The target is the Stage 0 sporulation protein A homolog from Hominifimenecus microfluidus: MYSDVDQLKNKKILIVEDDEMLGNGLKSILQIQKYETYLVCSVKEAMEFLSEQKPDLCILDLWLPDGDGFDLCRWIRKKSEMPVLFLTACEEESKTVEGLKCGGDDYVVKPFSTPVLLARIEVLLRRNRISEGTSSYQSNGVVVDMGSRLCCRGDKTLRLPVEEWKMLICLLGAGGKIVSKEQLCRAIWAEGADYVEENTSRVIISRLRKHLEGIGLAGAIETSRGYGYRWILPVEKH

The starting design was a 69-residue minibinder: MTPEEIREFMAEIRREYELVKDDPEKFLDLIYYLHEEVEKNPESEEFRQFFIDMMDLAFTTLHEYKKNQ

Structure prediction before any mutation:
Amino acid sequence: MYSDVDQLKNKKILIVEDDEMLGNGLKSILQIQKYETYLVCSVKEAMEFLSEQKPDLCILDLWLPDGDGFDLCRWIRKKSEMPVLFLTACEEESKTVEGLKCGGDDYVVKPFSTPVLLARIEVLLRRNRISEGTSSYQSNGVVVDMGSRLCCRGDKTLRLPVEEWKMLICLLGAGGKIVSKEQLCRAIWAEGADYVEENTSRVIISRLRKHLEGIGLAGAIETSRGYGYRWILPVEKH
Amino acid sequence: MTPEEIREFMAEIRREYELVKDDPEKFLDLIYYLHEEVEKNPESEEFRQFFIDMMDLAFTTLHEYKKNQ
């Protein structure tokens, strides 16, 4: 009788946004989607809310009257692995990199497509339910742990943004087969893939490659022009 | 509301949108009015999709308004 939306019913979402028109608009759309939705307008209010409540996801604007969203995200990460979705005014590369370093999981550039926003929220919320089947992958001495969503080599750890994580898991799960751009987009955005600009997957691949180099997986992803990408190192699935 | 009443309401909202689309505050008032009626009719997928479409317009309008400030 009920759709995937019913599986996400009663999920609690905190919106941190000082623009009352945008914040109330977001609250309205999320309430229609049956999320339990809360809106706060500052870093201070967000910290007070998070001290008393444990939402399942936080939508976080970078520009707040009493601080920036990157600093709030760093504070959140000291206490929680709750998904954080940034709202950004533009695709400024330096702010995007800073968002990744602060532990953010994804971002959406304003003005955003409402279907794309909803799809990204759904993907992030579904991630917290992944505990079935595969526990980890191992490749070239790196353990990719599905439960913790960390990549580990010895004492080094790497936490990927959610898009890079899903891309990594898609490639690792393909067993060395070529994964097309369309398949990658479906793995990352599911039903929202049709609303994503064509070059977005190439940007995410590039970022993923750079992060993987930092933990000893340089050259792990091969581009097969016209066909897609594949993982070319041996993979063990556990 | 019946399916026909919902379609008539959506047509009314579209007409009102043309009158208020350049004023973000009035547009959002219209959206909140729509929101209340959509919540009263949770079984209508057409009504919910209409709300999503109108919210896309609202977010775009708000962005363009702030950009021109």

All structures and outcomes here are computed predictions, and none has been tested experimentally.

## Design 1: E25L and E39W

On the binder's second helix, Glu25 rested against target Met21, while Glu39 grazed target Gln31 and Ile32. In silico, the pair of swaps sharply lowered affinity, and the binder could not be placed reliably. Tryptophan may have been too bulky, though either swap could have been responsible.

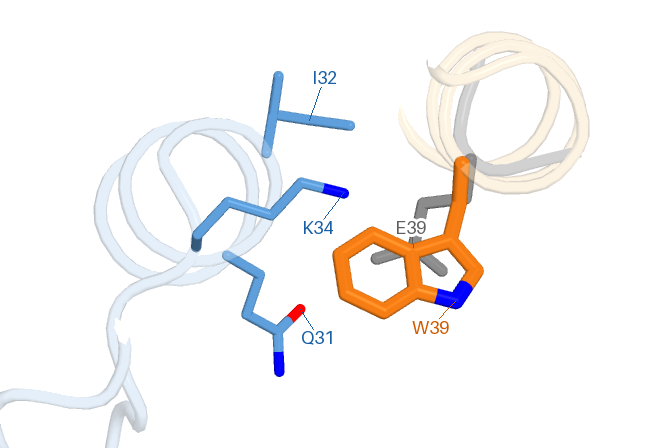
E39W beside target Gln31, Ile32 and Lys34, with the old side chain gray, the new one orange and target residues blue. These views use one predicted model apiece and draw its polar contacts as dashes; a bond that most other predictions lack is treated as absent in the text.

## Design 2: L28W, R48V and F59T

Binder Leu28 touched target Met21. On the third helix, Arg48 touched target Ile32, and Phe59 lay among target Leu22, Gly25, Leu26 and Phe112. Against the starting design, predicted affinity fell, and the pose became uncertain. Small, polar threonine probably suited that greasy patch poorly, but its effect was not isolated.

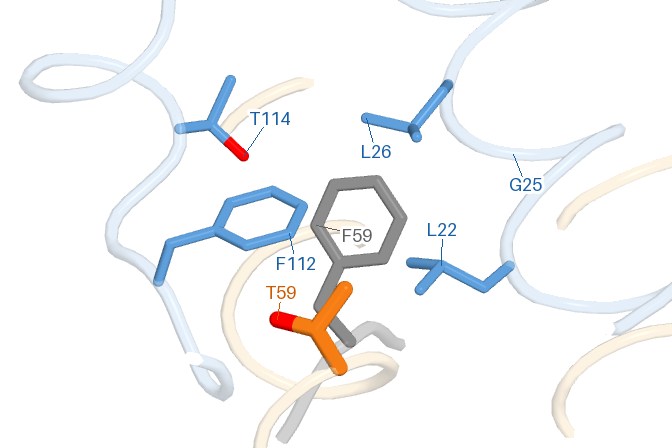
F59T with target Leu22, Gly25, Leu26 and Phe112.

## Design 3: D56S and K66R

Binder Asp56 hydrogen-bonded to target Thr114, including its backbone, and Lys66 formed a salt bridge with target Asp19. The variant behaved as an improved binder in the model and became the best design so far.

Ser56 kept those hydrogen bonds and added one from its own backbone, Arg66 preserved the bridge, and binder His63 reached target Lys110. Serine may have helped by bonding without bringing a charge into the interface.

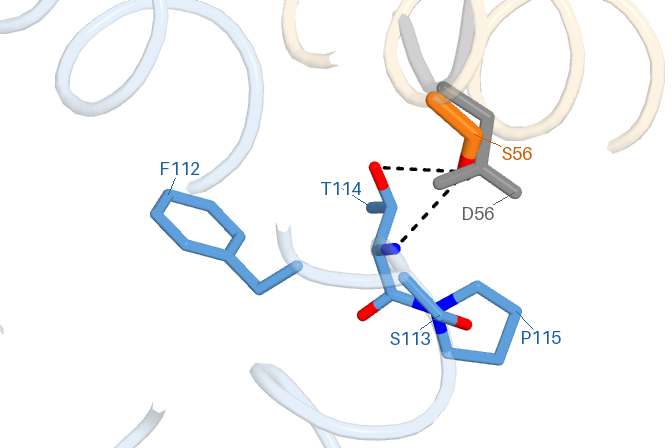
D56S with target Ser113, Thr114 and Pro115.

## Design 4: I52L

Ile52, on the binder's third helix, sat against target Thr114, Pro115 and Leu118. As a result of the swap, predicted affinity increased, and Leu52 was carried forward.

Leucine gave up Pro115, but its backbone hydrogen-bonded to Thr114, replacing the backbone bond from Ser56. Binder Phe59 gained target Ile29, while His63 lost target Lys110. Moving the side-chain branch away from the backbone probably let the helix settle more comfortably.

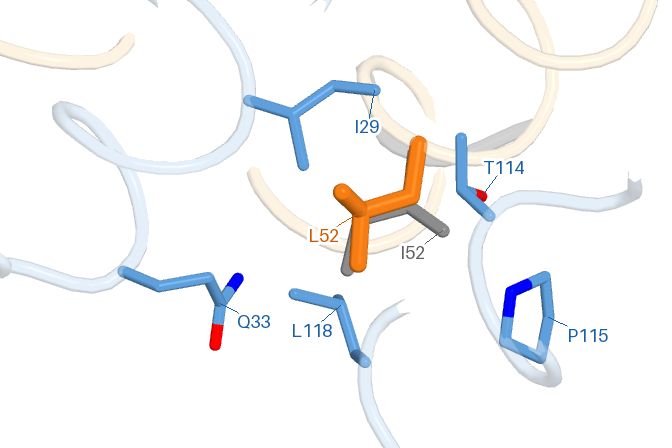
I52L with target Thr114, Pro115 and Leu118.

## Design 5: H35E and S56L

Binder His35 hydrogen-bonded to target Ser28 and touched Ile32, while binder Ser56 bonded to target Thr114. These swaps brought a large predicted loss of affinity, with no dependable pose. Leucine's side chain cannot hydrogen-bond, and glutamate put a charge near hydrophobic Ile32, so both were plausible causes.

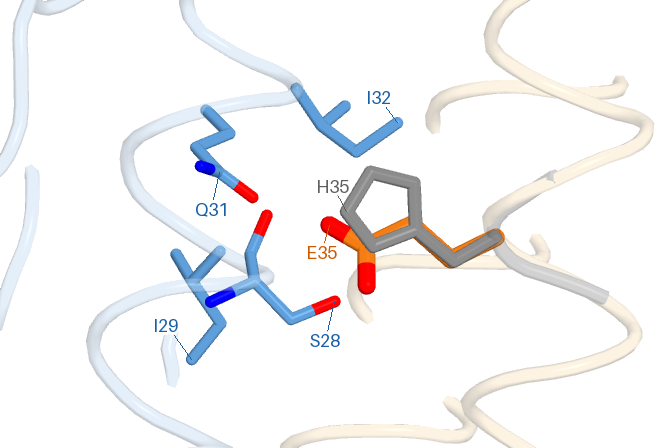
H35E, laid onto the earlier design's pose, with target Ser28 and Ile32.

## Design 6: F51L and M55Y

Binder Phe51 covered target Ser28, Ile29 and Ile32, and Met55, a turn along, met target Gly25, Ile29 and Thr114. With both swaps in place, the modelled binder appeared to underperform the best design so far.

Leu51 held only Ile32, while Tyr55 left Thr114 and spread onto Ser28 and Ile32. Binder His35 lost its bond to Ser28, and Val38 lost Ile32. Shifting the ring from 51 to 55 may have disturbed these neighbors.

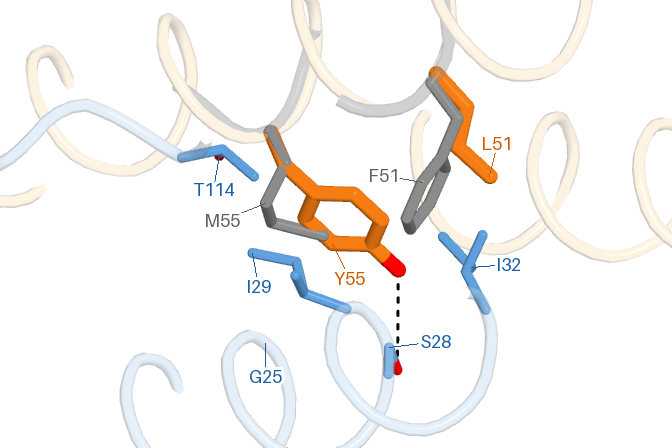
M55Y and F51L with target Gly25, Ser28, Ile29 and Ile32.

## Design 7: Y32W and M55S

Binder Tyr32 touched target Asn24 and hydrogen-bonded to the backbone of Gly25, where binder Met55 also made contact. In silico, the swaps cut affinity steeply.

Trp32 touched Asn24 and Ser28 but lacked the hydrogen bond. Ser55 kept target Ile29 and bonded to Thr114, yet no longer reached Gly25. Leaving that glycine unattended probably cost more than the new contacts returned.

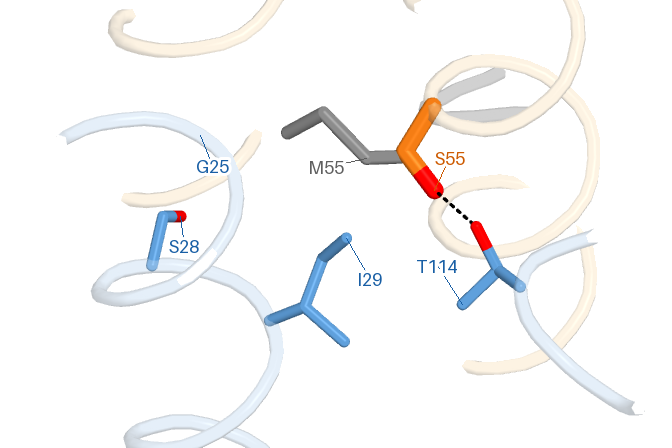
M55S with target Gly25, Ile29 and Thr114.

## Design 8: E39Q, M55A and R66N

In the binder, Glu39 leaned on target Ile32, Met55 spanned target Gly25, Ile29 and Thr114, and Arg66 paired with target Asp19. Relative to the best design so far, predicted affinity dropped far, and no trustworthy pose emerged. Alanine presumably left a gap and neutral asparagine could not form the salt bridge, but their separate costs were unknown.

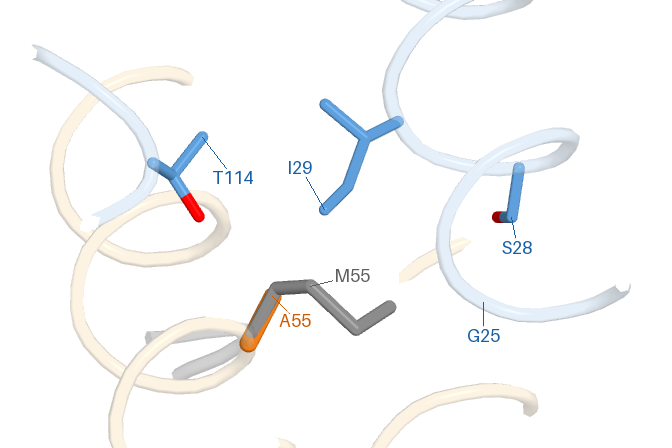
M55A with target Gly25, Ile29 and Thr114.

## Design 9: R48Q and L52Y

Binder Arg48 touched target Ile32, and Leu52 lay against target Thr114 and Leu118. The variant behaved as a weaker binder in the prediction.

Gln48 kept Ile32. Tyr52 retained leucine's contacts, added Ile32 and hydrogen-bonded to target Gln33. The contacts did not explain the decline, a reminder that touching more need not mean fitting better.

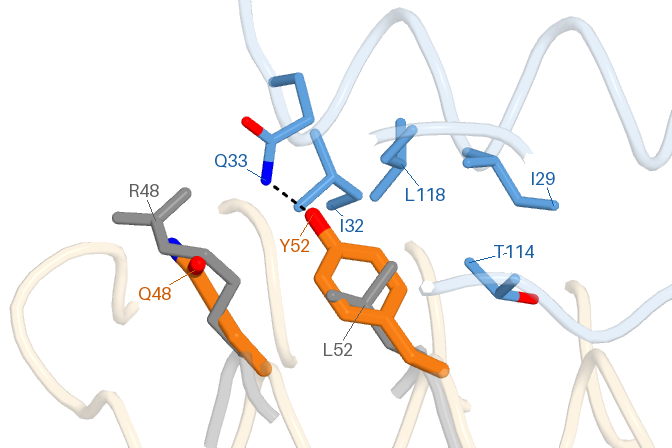
L52Y and R48Q with target Ile32, Gln33, Thr114 and Leu118.

## Design 10: L28K and V38Q

On the binder's second helix, Leu28 met target Met21 and Val38 met target Ile32. As a result of these swaps, computed affinity decreased greatly.

Both new side chains kept their partners, and binder Phe27 and Ser56 even gained contacts. The likely problem was chemical, with charged or polar groups now facing hydrophobic ones.

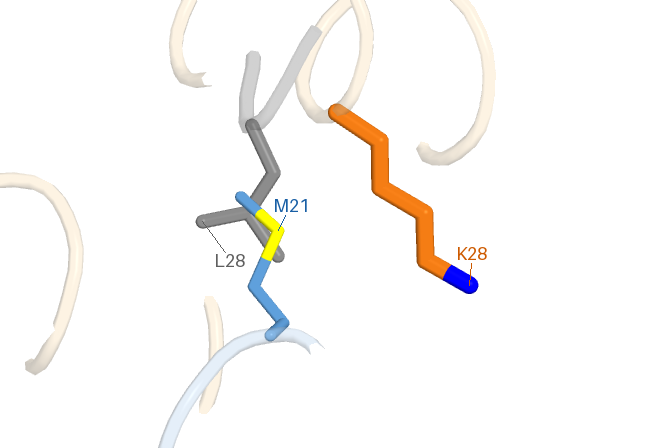
L28K with target Met21, the old binder laid onto the new pose.

## Design 11: Y33R and F59M

Binder Tyr33 had no lasting contact with the target, whereas Phe59 touched target Leu22, Gly25, Leu26, Ile29, Phe112 and Thr114. The swaps gave a predicted gain in affinity, and both were kept.

Arg33 also stayed clear of the target, and Met59 retained only Phe112, so the contacts offered no explanation. Methionine at least remained hydrophobic, and arginine may have acted indirectly.

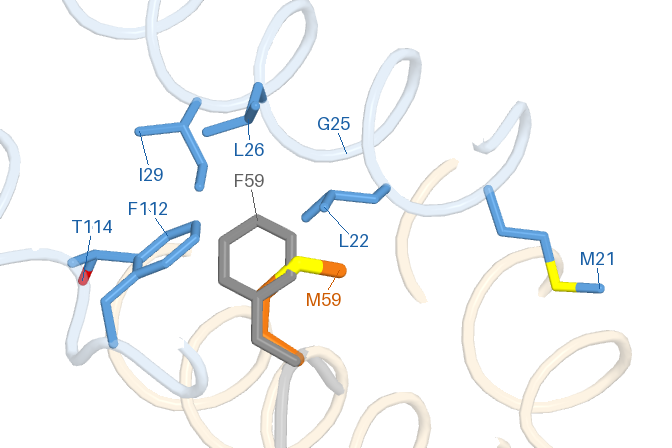
F59M with target Leu22, Gly25, Leu26, Ile29 and Phe112.

## Design 12: Y32Q

Binder Tyr32 lay along target Asn24 and Ser28 and bonded to the Gly25 backbone. With glutamine in its place, the modelled binder appeared to fall far short of the best design so far.

Gln32 made no consistent contact. This lone swap suggested that polarity was not enough: tyrosine's ring probably supplied both packing and the reach to position its hydroxyl.

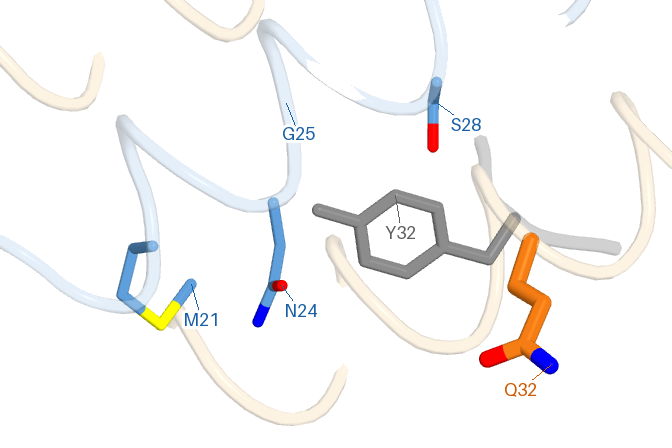
Y32Q with target Asn24, Gly25 and Ser28.

## Design 13: R48N and H63E

Toward opposite ends of the binder's third helix, Arg48 touched target Ile32 and His63 touched target Pro111. In silico, the swaps greatly reduced affinity and left the pose unresolved. Asparagine may have been too short, or glutamate a poor partner for the nonpolar proline ring.

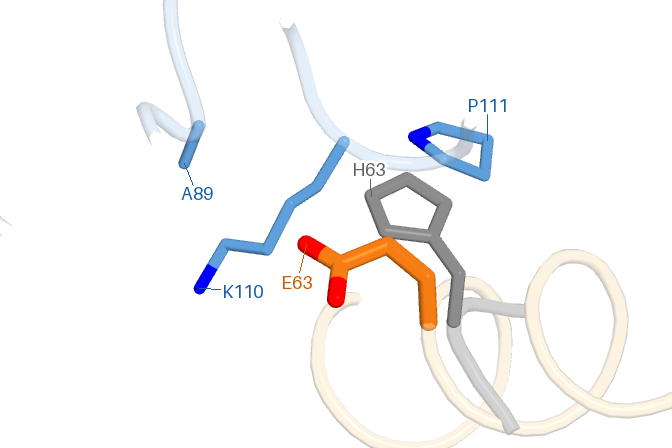
H63E with target Lys110 and Pro111.

## Design 14: L28F, M59F and R66K

Binder Leu28 touched target Met21, Met59 touched target Phe112, and Arg66 bridged to target Asp19. With the best design so far as the baseline, the swaps raised predicted affinity, and all were carried forward.

Phe28 stayed on Met21, Phe59 recovered its broad patch, and Lys66 kept the bridge, although binder Tyr32 lost target Ser28. Fuller hydrophobic packing was a likely reason, as aromatic rings pair well with methionine, but no single swap could be credited.

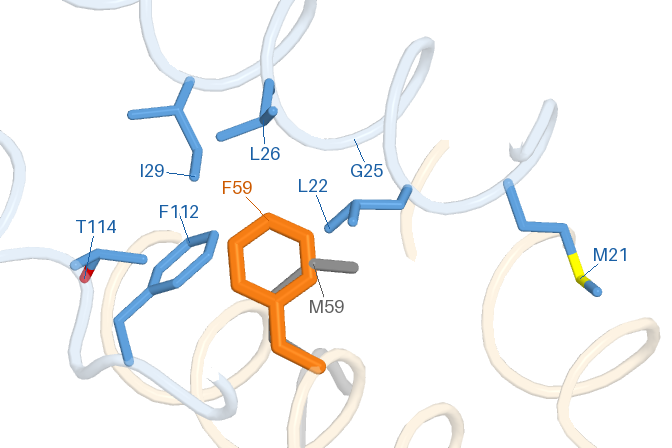
M59F with target Leu22, Gly25, Leu26, Ile29 and Phe112.

## Design 15: F28L and S56D

Binder Phe28 rested on target Met21, and Ser56 hydrogen-bonded to target Thr114. Returned to the starting residues at both positions, the variant behaved as a badly compromised binder in the model.

Leu28 still touched Met21, and Asp56 bonded to Thr114 and touched target Ser113. However, binder Tyr32 lost its bond to Gly25, Leu52 its backbone bond to Thr114, and Met55 its contact with Thr114. The larger, charged aspartate may have nudged the binder out of place, though losing the ring at 28 could also have mattered.

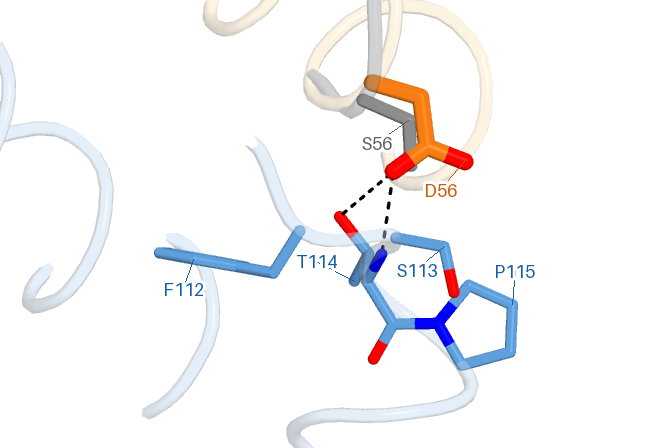
S56D with target Ser113, Thr114 and Pro115.

## What the predictions favor

Design 14 was the best overall, with a confidently modelled interface and far better predicted binding than the start. It carried L28F, Y33R, I52L and D56S: MTPEEIREFMAEIRREYELVKDDPEKFFDLIYRLHEEVEKNPESEEFRQFFLDMMSLAFTTLHEYKKNQ

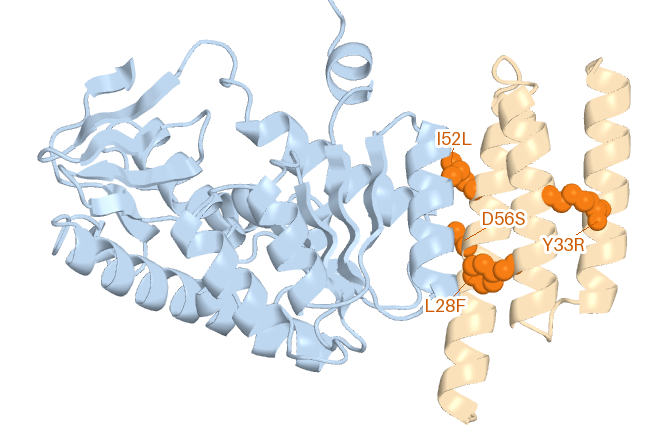
The final complex, with the target pale blue, the binder pale orange and side chains that differ from the start as orange spheres.

The predictions favor a hydrophobic face along the binder's second and third helices: Phe28 on target Met21, Val38 on Ile32, and Phe51, Met55 and Phe59 over the target helix from Leu22 to Ile32. Methionine was also tolerated at 59. Leucine suits position 52, against target Thr114 and Leu118.

Around that face, they favor specific polar partners: Tyr32 for the target's Gly25 backbone, His35 for Ser28, a small neutral Ser56 for Thr114, and lysine or arginine at 66 for Asp19. Arg48 and His63 are best left alone, and the role of Arg33 remains unexplained.

They argue against replacing Tyr32, shrinking Met55, putting tyrosine at 52 or 55, and facing target Met21 or Ile32 with new polar groups in place of hydrophobic ones. Only the preferences at 32 and 52 were tested by lone swaps, so the rest are less certain.